# A minibinder for a MEKHLA domain-containing protein

The binder covers a patch of loop, helix and strand on its target, a MEKHLA domain-containing protein from an Actinomycetota bacterium. Methionine, proline and leucine side chains make this surface largely hydrophobic, with two arginines alongside. All structures and effects here come from computer prediction and may not reflect real binding.

Target sequence: MSRVDLIKELLDSYAVRLGHELIARTGDHVEDARLLDALEAVVLAHDGAADPVFTYANEAAAALWKTTVNQLVGMPSRLSAAPEHRDARASALGAALATGVVLDYSGERQALDGSRFVIHNATLWTFVNGPGQAATFIDWSPAAV

Starting binder, 65 residues: SDELEEYIKEALREYFGIEDFNEEVIERAKEAVRKDPEKYSPKKPGGEMALYFLLKKINEEVANQ

Here is the predicted structure of the unmutated complex.
């Protein structure tokens, strides 16, 4: 699956699962991909394998995890969370697989520099046409020092 | 030490599905971790992610030789 095809499925599945569009689509899949890449909200997707790896990340995600998009793509997604929070994260991903959508998800994550933050009101959804899940959120706060 | 090598091998298995270990990858990873052991420590926040990126880079470099 090409990058543009992956992003199209991410956007299509969001619309199916949530009943509204994540972005104002342009009719041009290449331009839509650029809009998603630059979106202020964090957007991530993974391949839905038993030990999933990230297949998409936008610039907002890279900034929050203190790394680059190129480094995030291919990384086991569980590494985005501290070890003690990985079971809770796995349960949320499993719930999204079972129902297609999880709304208002919160969870603690860990960036490359060791900083911790809590994501708030995240939406998780499953792809309709293929294996995979995605997440989006705009709100987060630093975890206590 | 043997503990460092086992940590690196476990990461190669878990993160990359590699079980037929390349000795050059192992030795380069050990050298890099020894220069900055706290950066890659599984006990330090972010250490596992740092080790993942280190191993990804070394795997690519060795594969392209």
């Amino acid at each position: 699956m090409s990058r543009v095809d992956l992003i199209k499925e991410l956007l299509d599945s969001y619309a199916v699962r949530l009943g509204h569009e994540l972005i104002a689509r342009t009719g041009d899949h290449v331009e839509d991909a650029r809009l998603l890449d630059a979106l202020e909200a964090v957007v991530l997707a993974h391949d839905g394998a038993a030990d999933p790896v990230f297949t998409y990340a936008n610039e907002a995600a890279a900034a929050l995890w203190k790394t680059t998009v190129n480094q995030l793509v291919g990384m086991p997604s569980r590494l985005s969370a501290a070890p003690e929070h990985r079971d809770a994260r796995a349960s949320a991903l499993g719930a999204a697989l079972a129902t297609g959508v999880v709304l208002d998800y919160s969870g603690e994550r860990q960036a490359l520099d060791g900083s911790r933050f809590v994501i708030h009101n995240a939406t998780l959804w499953t792809f309709v046409n293929g294996p995979g899940q995605a997440a989006t959120f705009i709100d987060w706060s630093p975890a206590a020092v | 030490s043997d503990e460092l090598e086992e940590y690196i091998k476990e990461a190669l298995r878990e993160y990359f599905g590699i079980e037929d270990f390349n000795e050059e990858v192992i030795e380069r990873a050990k050298e890099a971790v020894r220069k900055d052991p706290e950066k890659y420590s599984p006990k330090k926040p972010g250490g596992e992610m740092a080790l993942y990126f280190l191993l990804k880079k070394i795997n690519e470099e060795v594969a392209n030789q």

Each variant is made from the current lead, initially this starting design, and compared with it.

## The binder's third helix

Problem. F53W enlarges the binder's Phe53, which packs against the target's Thr67, Gln71, Met75 and Leu112. Does it help or harm predicted binding?

Solution. It harms it. No reliable bound arrangement emerges, perhaps because tryptophan's double ring is too bulky here.

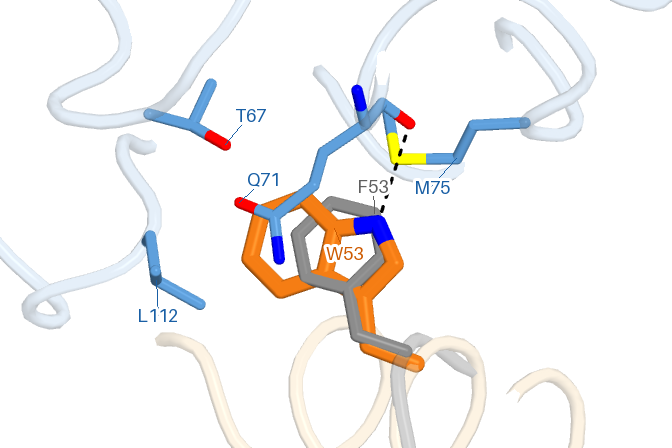
F53W beside the target's Thr67, Gln71, Met75 and Leu112, with the old side chain gray, the new one orange and target residues blue. In every panel, a dashed line is a polar contact in that particular model; the text follows the consensus of the predictions, so the two can differ.

Problem. E48F replaces the binder's Glu48, which forms a salt bridge with the target's Arg86. Should this variant be prioritized?

Solution. No, predicted binding falls. The binder's placement becomes uncertain, plausibly because phenylalanine cannot pair with the arginine's charge.

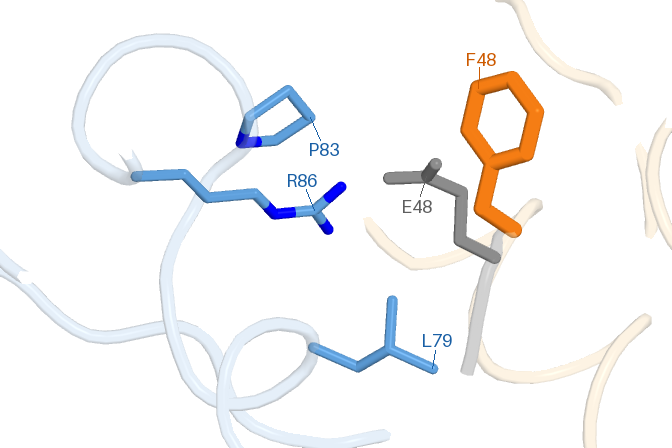
E48F with the target's Leu79, Pro83 and Arg86.

Problem. A50N alters the binder's Ala50, which only grazes the target's Leu112. Would this variant outcompete the current lead?

Solution. No, it is expected to lose, and its docking is unresolved. Asparagine is more polar and less suited to helices than alanine, and either could matter.

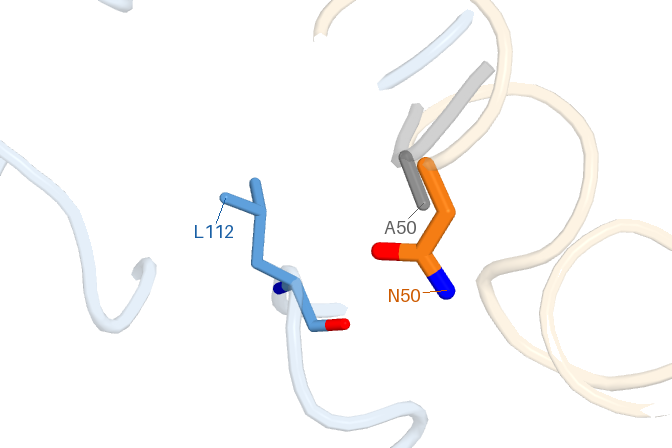
A50N near the target's Leu112.

Problem. E48Y puts tyrosine in place of the glutamate that pairs with the target's Arg86. What does it do to predicted affinity?

Solution. It lowers it, leaving no dependable complex. A hydroxyl on the ring apparently cannot substitute for a negative charge.

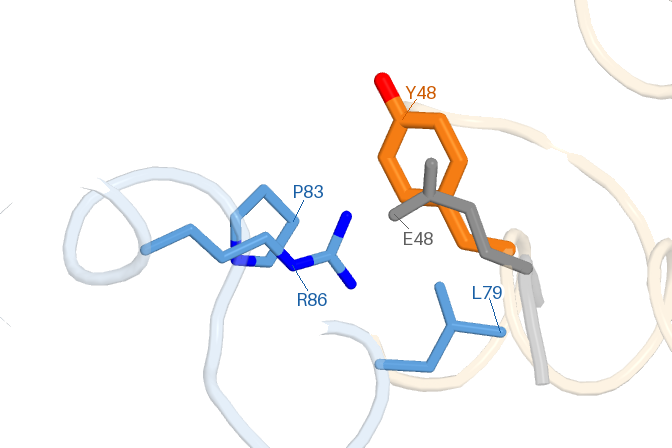
E48Y with the target's Leu79, Pro83 and Arg86.

Problem. M49G removes the side chain of the binder's Met49, which rests on the target's Met75, Ala111 and Leu112. Where does this variant stand?

Solution. Behind the current lead in predicted binding, with no clear fit. Glycine probably leaves a hydrophobic gap and loosens the helix.

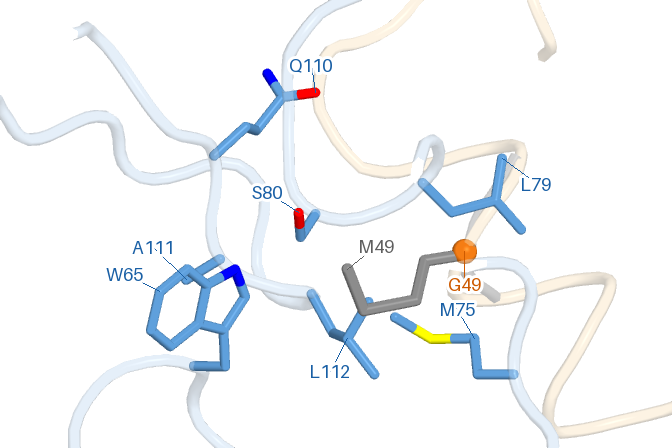
M49G among target residues including Met75, Ala111 and Leu112.

Problem. M49Y gives that same methionine position, facing the target's Met75, Ala111 and Leu112, an aromatic ring. Is that a help or a harm?

Solution. A harm, by prediction, and the binder is not convincingly placed. With glycine also losing, the site seems to need filling by something slimmer than a ring.

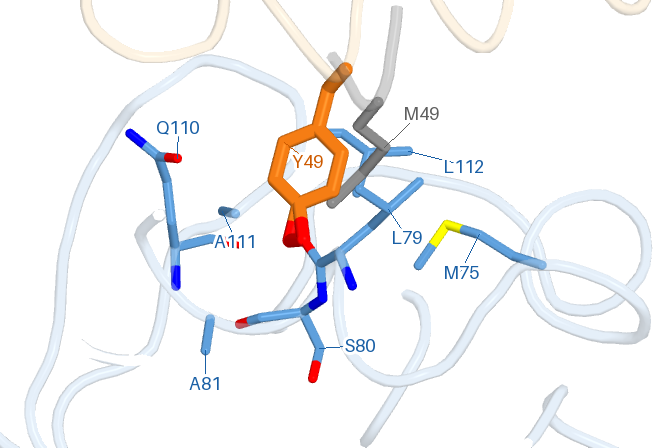
M49Y among target residues including Met75, Ala111 and Leu112.

## Around the target's Arg78 and neighbouring loops

Problem. E14D shortens Glu14, in the binder's first helix, which makes a salt bridge with the target's Arg78. Does it deserve priority?

Solution. Yes, predicted binding rises, and this variant becomes the current lead. Asp14 keeps the bridge but also sits near the like charge of the target's Asp51, so the contacts do not explain the gain.

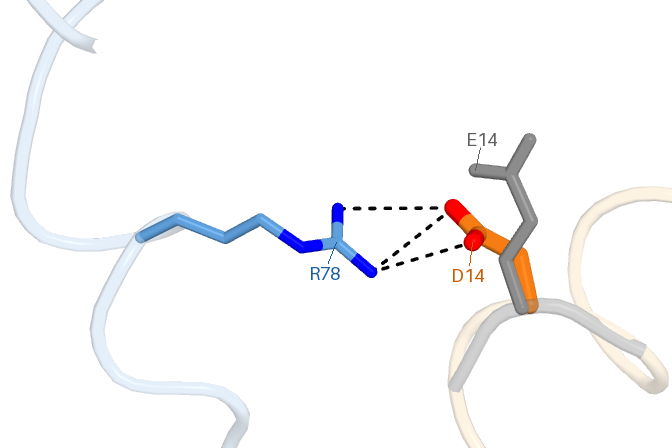
E14D beside the target's Arg78.

Problem. L51I and Y52F come together. The binder's Leu51 has no consistent target contact, while its Tyr52 hydrogen-bonds to the backbone of the target's Gly74 and lies against Met75, Pro76 and Leu79. Would the pair outcompete the current lead?

Solution. Plausibly yes, as modelled, and both edits are carried forward. Ile51 still has no lasting contact. Phe52 gives up the hydrogen bond and packs on all four target residues. A plain ring may suit this hydrophobic surface, but neither edit can be credited alone.

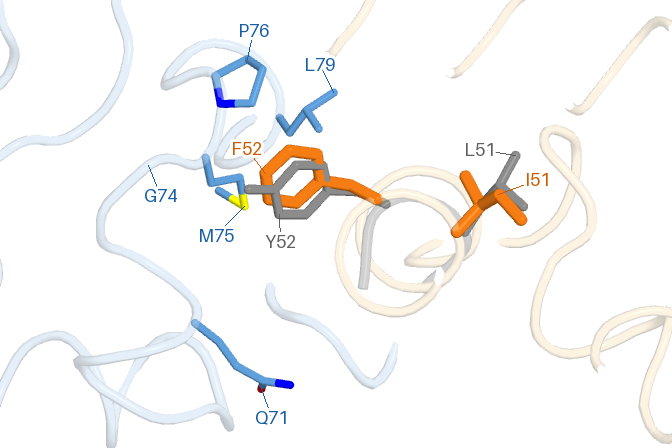
Y52F and L51I, with the target's Gly74, Met75, Pro76 and Leu79.

Problem. G46Y changes the binder's loop residue Gly46, which brushes the target's Gln110, Ala111, Leu112 and Gly114. What happens to predicted affinity?

Solution. It drops sharply, and no trustworthy complex results. The loop may pass too close to admit a ring, or may need glycine's backbone freedom.

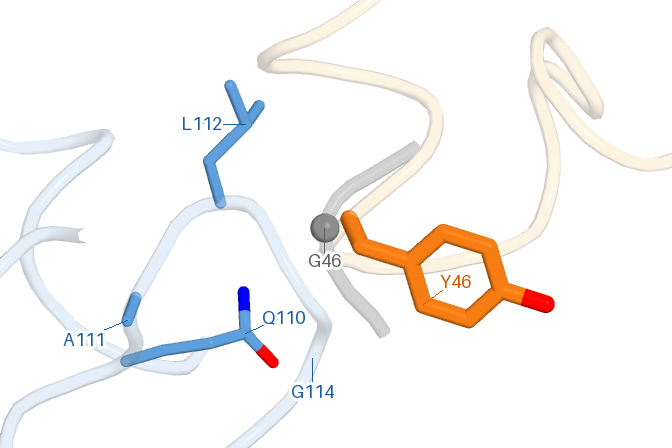
G46Y facing the target's Gln110, Ala111, Leu112 and Gly114.

Problem. D14N neutralizes the binder's Asp14, the salt-bridge partner of the target's Arg78. Where does this variant stand?

Solution. About level in predicted binding, so Asp14 stays. Asn14 loses the bridge and makes a backbone hydrogen bond with Arg78, suggesting that charge is dispensable here.

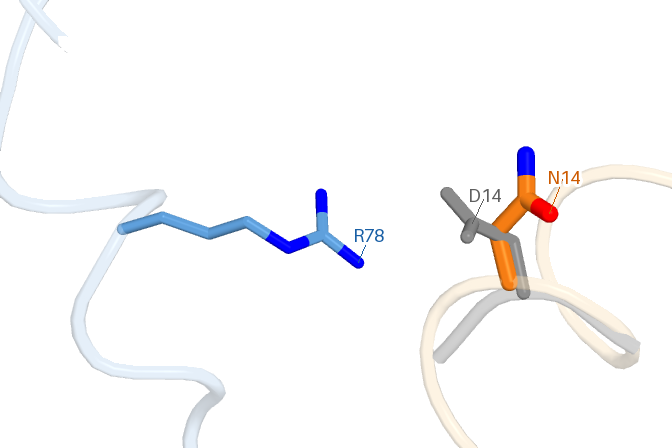
D14N beside the target's Arg78.

Problem. D14E lengthens the binder residue paired with the target's Arg78, while N59Q alters the binder's Asn59, which has no regular target contact. Do they help or harm predicted binding?

Solution. Neither, really, and the current lead stays. Glu14 keeps the bridge, and Gln59 gains no steady contact. The earlier advantage of aspartate does not reappear, though other edits now complicate the comparison.

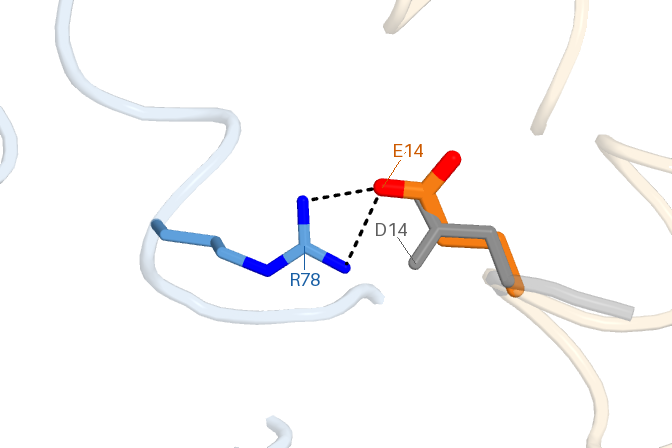
D14E beside the target's Arg78.

## The hydrophobic centre

Problem. Y15E replaces the binder's Tyr15, which leans on the target's Pro76 and Leu79. M49R replaces the methionine against the target's Met75, Ala111 and Leu112. Should the pair be prioritized?

Solution. No, predicted binding falls steeply, and the binder has no settled position. Both edits bring charge onto hydrophobic surface, a likely cost that cannot be divided between them.

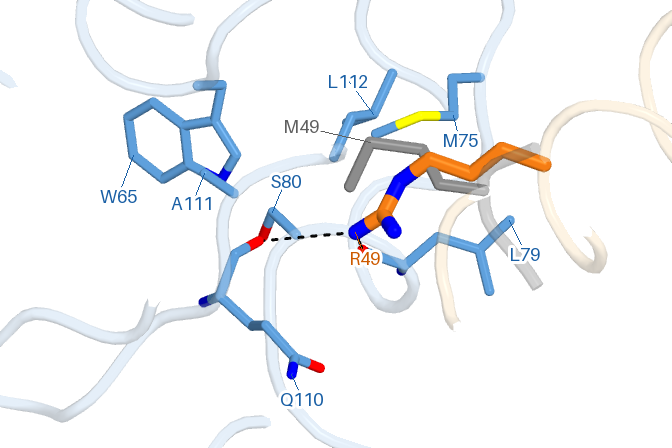
M49R among target residues including Met75, Ala111 and Leu112.

Problem. M49F offers the target's Met75, Ala111 and Leu112 a nonpolar ring instead of methionine. Would it outcompete the current lead?

Solution. No, it is expected to lose by a wide margin, with its docking in doubt. Since tyrosine also loses, hydrophobicity seems insufficient without methionine's narrow, flexible shape.

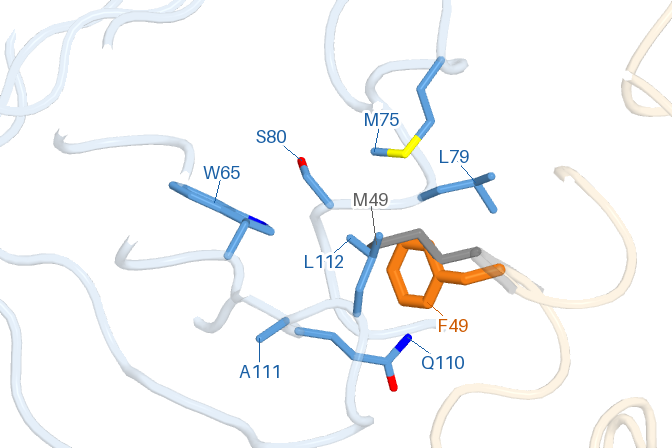
M49F among target residues including Met75, Ala111 and Leu112.

Problem. F52L replaces the binder's ring lying across the target's Gly74, Met75, Pro76 and Leu79. How does predicted affinity respond?

Solution. It falls a long way, and no credible fit appears. Leucine probably cannot cover this stretch as a broad, flat ring does.

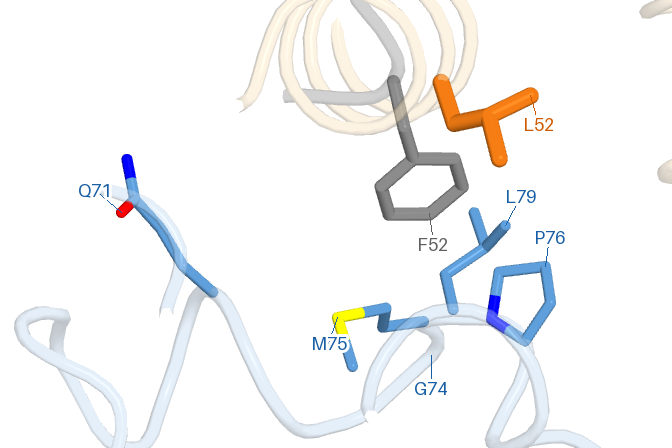
F52L with the target's Gly74, Met75, Pro76 and Leu79.

Problem. A50P changes the binder's alanine that lightly meets the target's Leu112. Where does this variant stand?

Solution. Far behind in predicted binding, with the complex unresolved. Proline likely distorts the helix between the binder's Met49 and Phe52. As with asparagine, poor helix formation may be the cause.

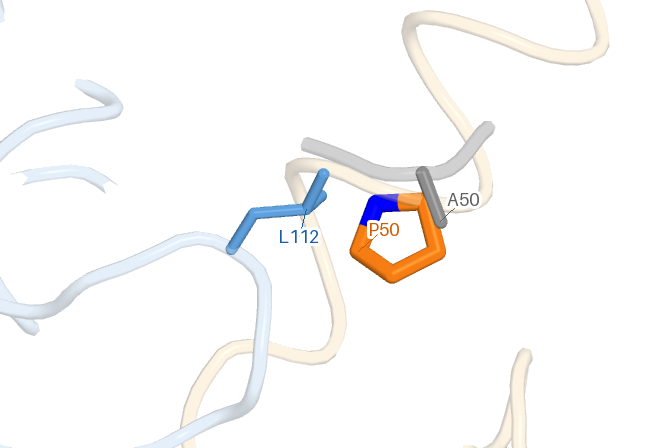
A50P near the target's Leu112.

Problem. Y15E and F52V replace two binder rings that both touch the target's Pro76 and Leu79, with Phe52 also covering Gly74 and Met75. Do they help or harm?

Solution. They greatly harm predicted binding, and no firm placement remains. Lost aromatic packing is a reasonable explanation, although neither edit is tested alone.

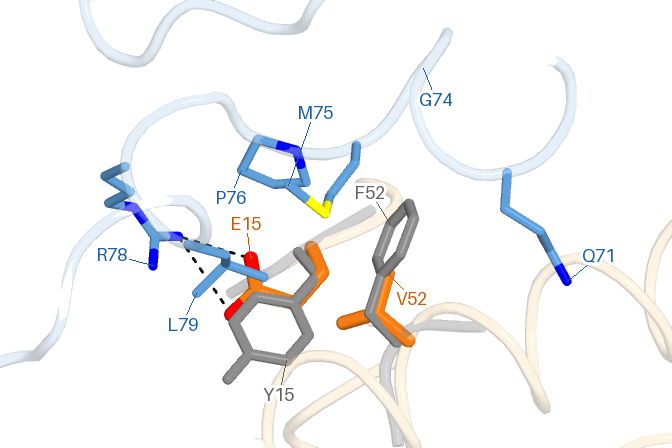
F52V and Y15E, with target residues including Met75, Pro76 and Leu79.

Problem. F53I puts a branched side chain where the binder's Phe53 meets the target's Thr67, Gln71, Met75 and Leu112. Does it merit priority?

Solution. Yes, predicted binding rises greatly, and it becomes the current lead. Ile53 keeps these contacts except Thr67. The binder's Met49 now also reaches the target's Trp65 and Leu79, and its Asp14 adds a backbone hydrogen bond with Arg78. A smaller side chain may let the binder settle closer, consistent with tryptophan's loss.

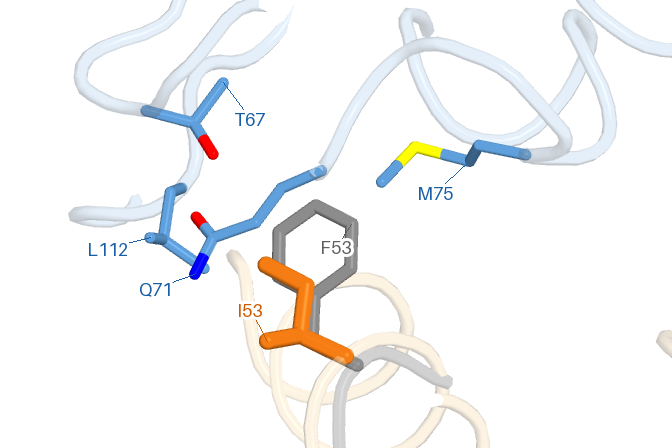
F53I with the target's Thr67, Gln71, Met75 and Leu112.

## What this target wants

The best design carries E14D, L51I, Y52F and F53I. It is predicted to bind far better than the start, with a confidently modelled interface.

Final binder: SDELEEYIKEALRDYFGIEDFNEEVIERAKEAVRKDPEKYSPKKPGGEMAIFILLKKINEEVANQ

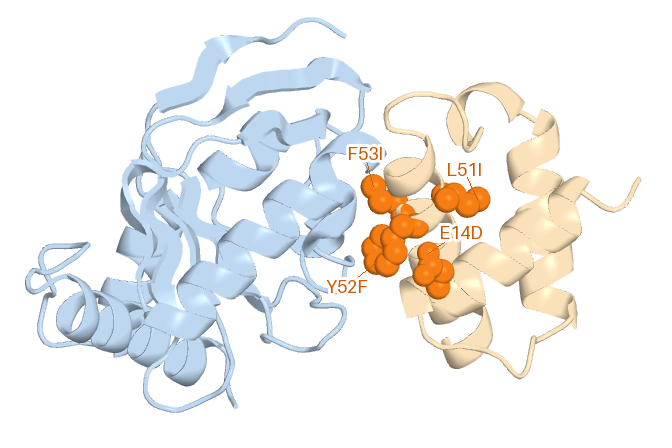
The final complex, with the target pale blue, the binder pale orange and side chains that differ from the start as orange spheres.

The predictions favor a distinct shape at each central binder position. Flexible Met49 spans the target's Trp65, Met75, Leu79, Ala111 and Leu112. Aromatic Phe52 covers the target's Gly74 to Pro76 and Leu79, while compact Ile53 fits against Gln71, Met75 and Leu112. The binder's Tyr15 adds packing on Pro76 and Leu79, though it is never varied alone.

At the rim, they favor the binder's Glu48 opposite the target's Arg86, and a polar residue at binder position 14, not necessarily charged, beside Arg78. The binder's Pro45 rests on the target's Gly114, and its Lys56 hydrogen-bonds to the backbone of Asn70 and Val73, but neither is tested.

They also favor keeping the binder's small Gly46 and Ala50. Avoid rings at binder positions 46, 48 and 49, glycine at 49, asparagine or proline at 50, smaller aliphatic residues at 52, tryptophan at 53, and probably any charge on the hydrophobic centre.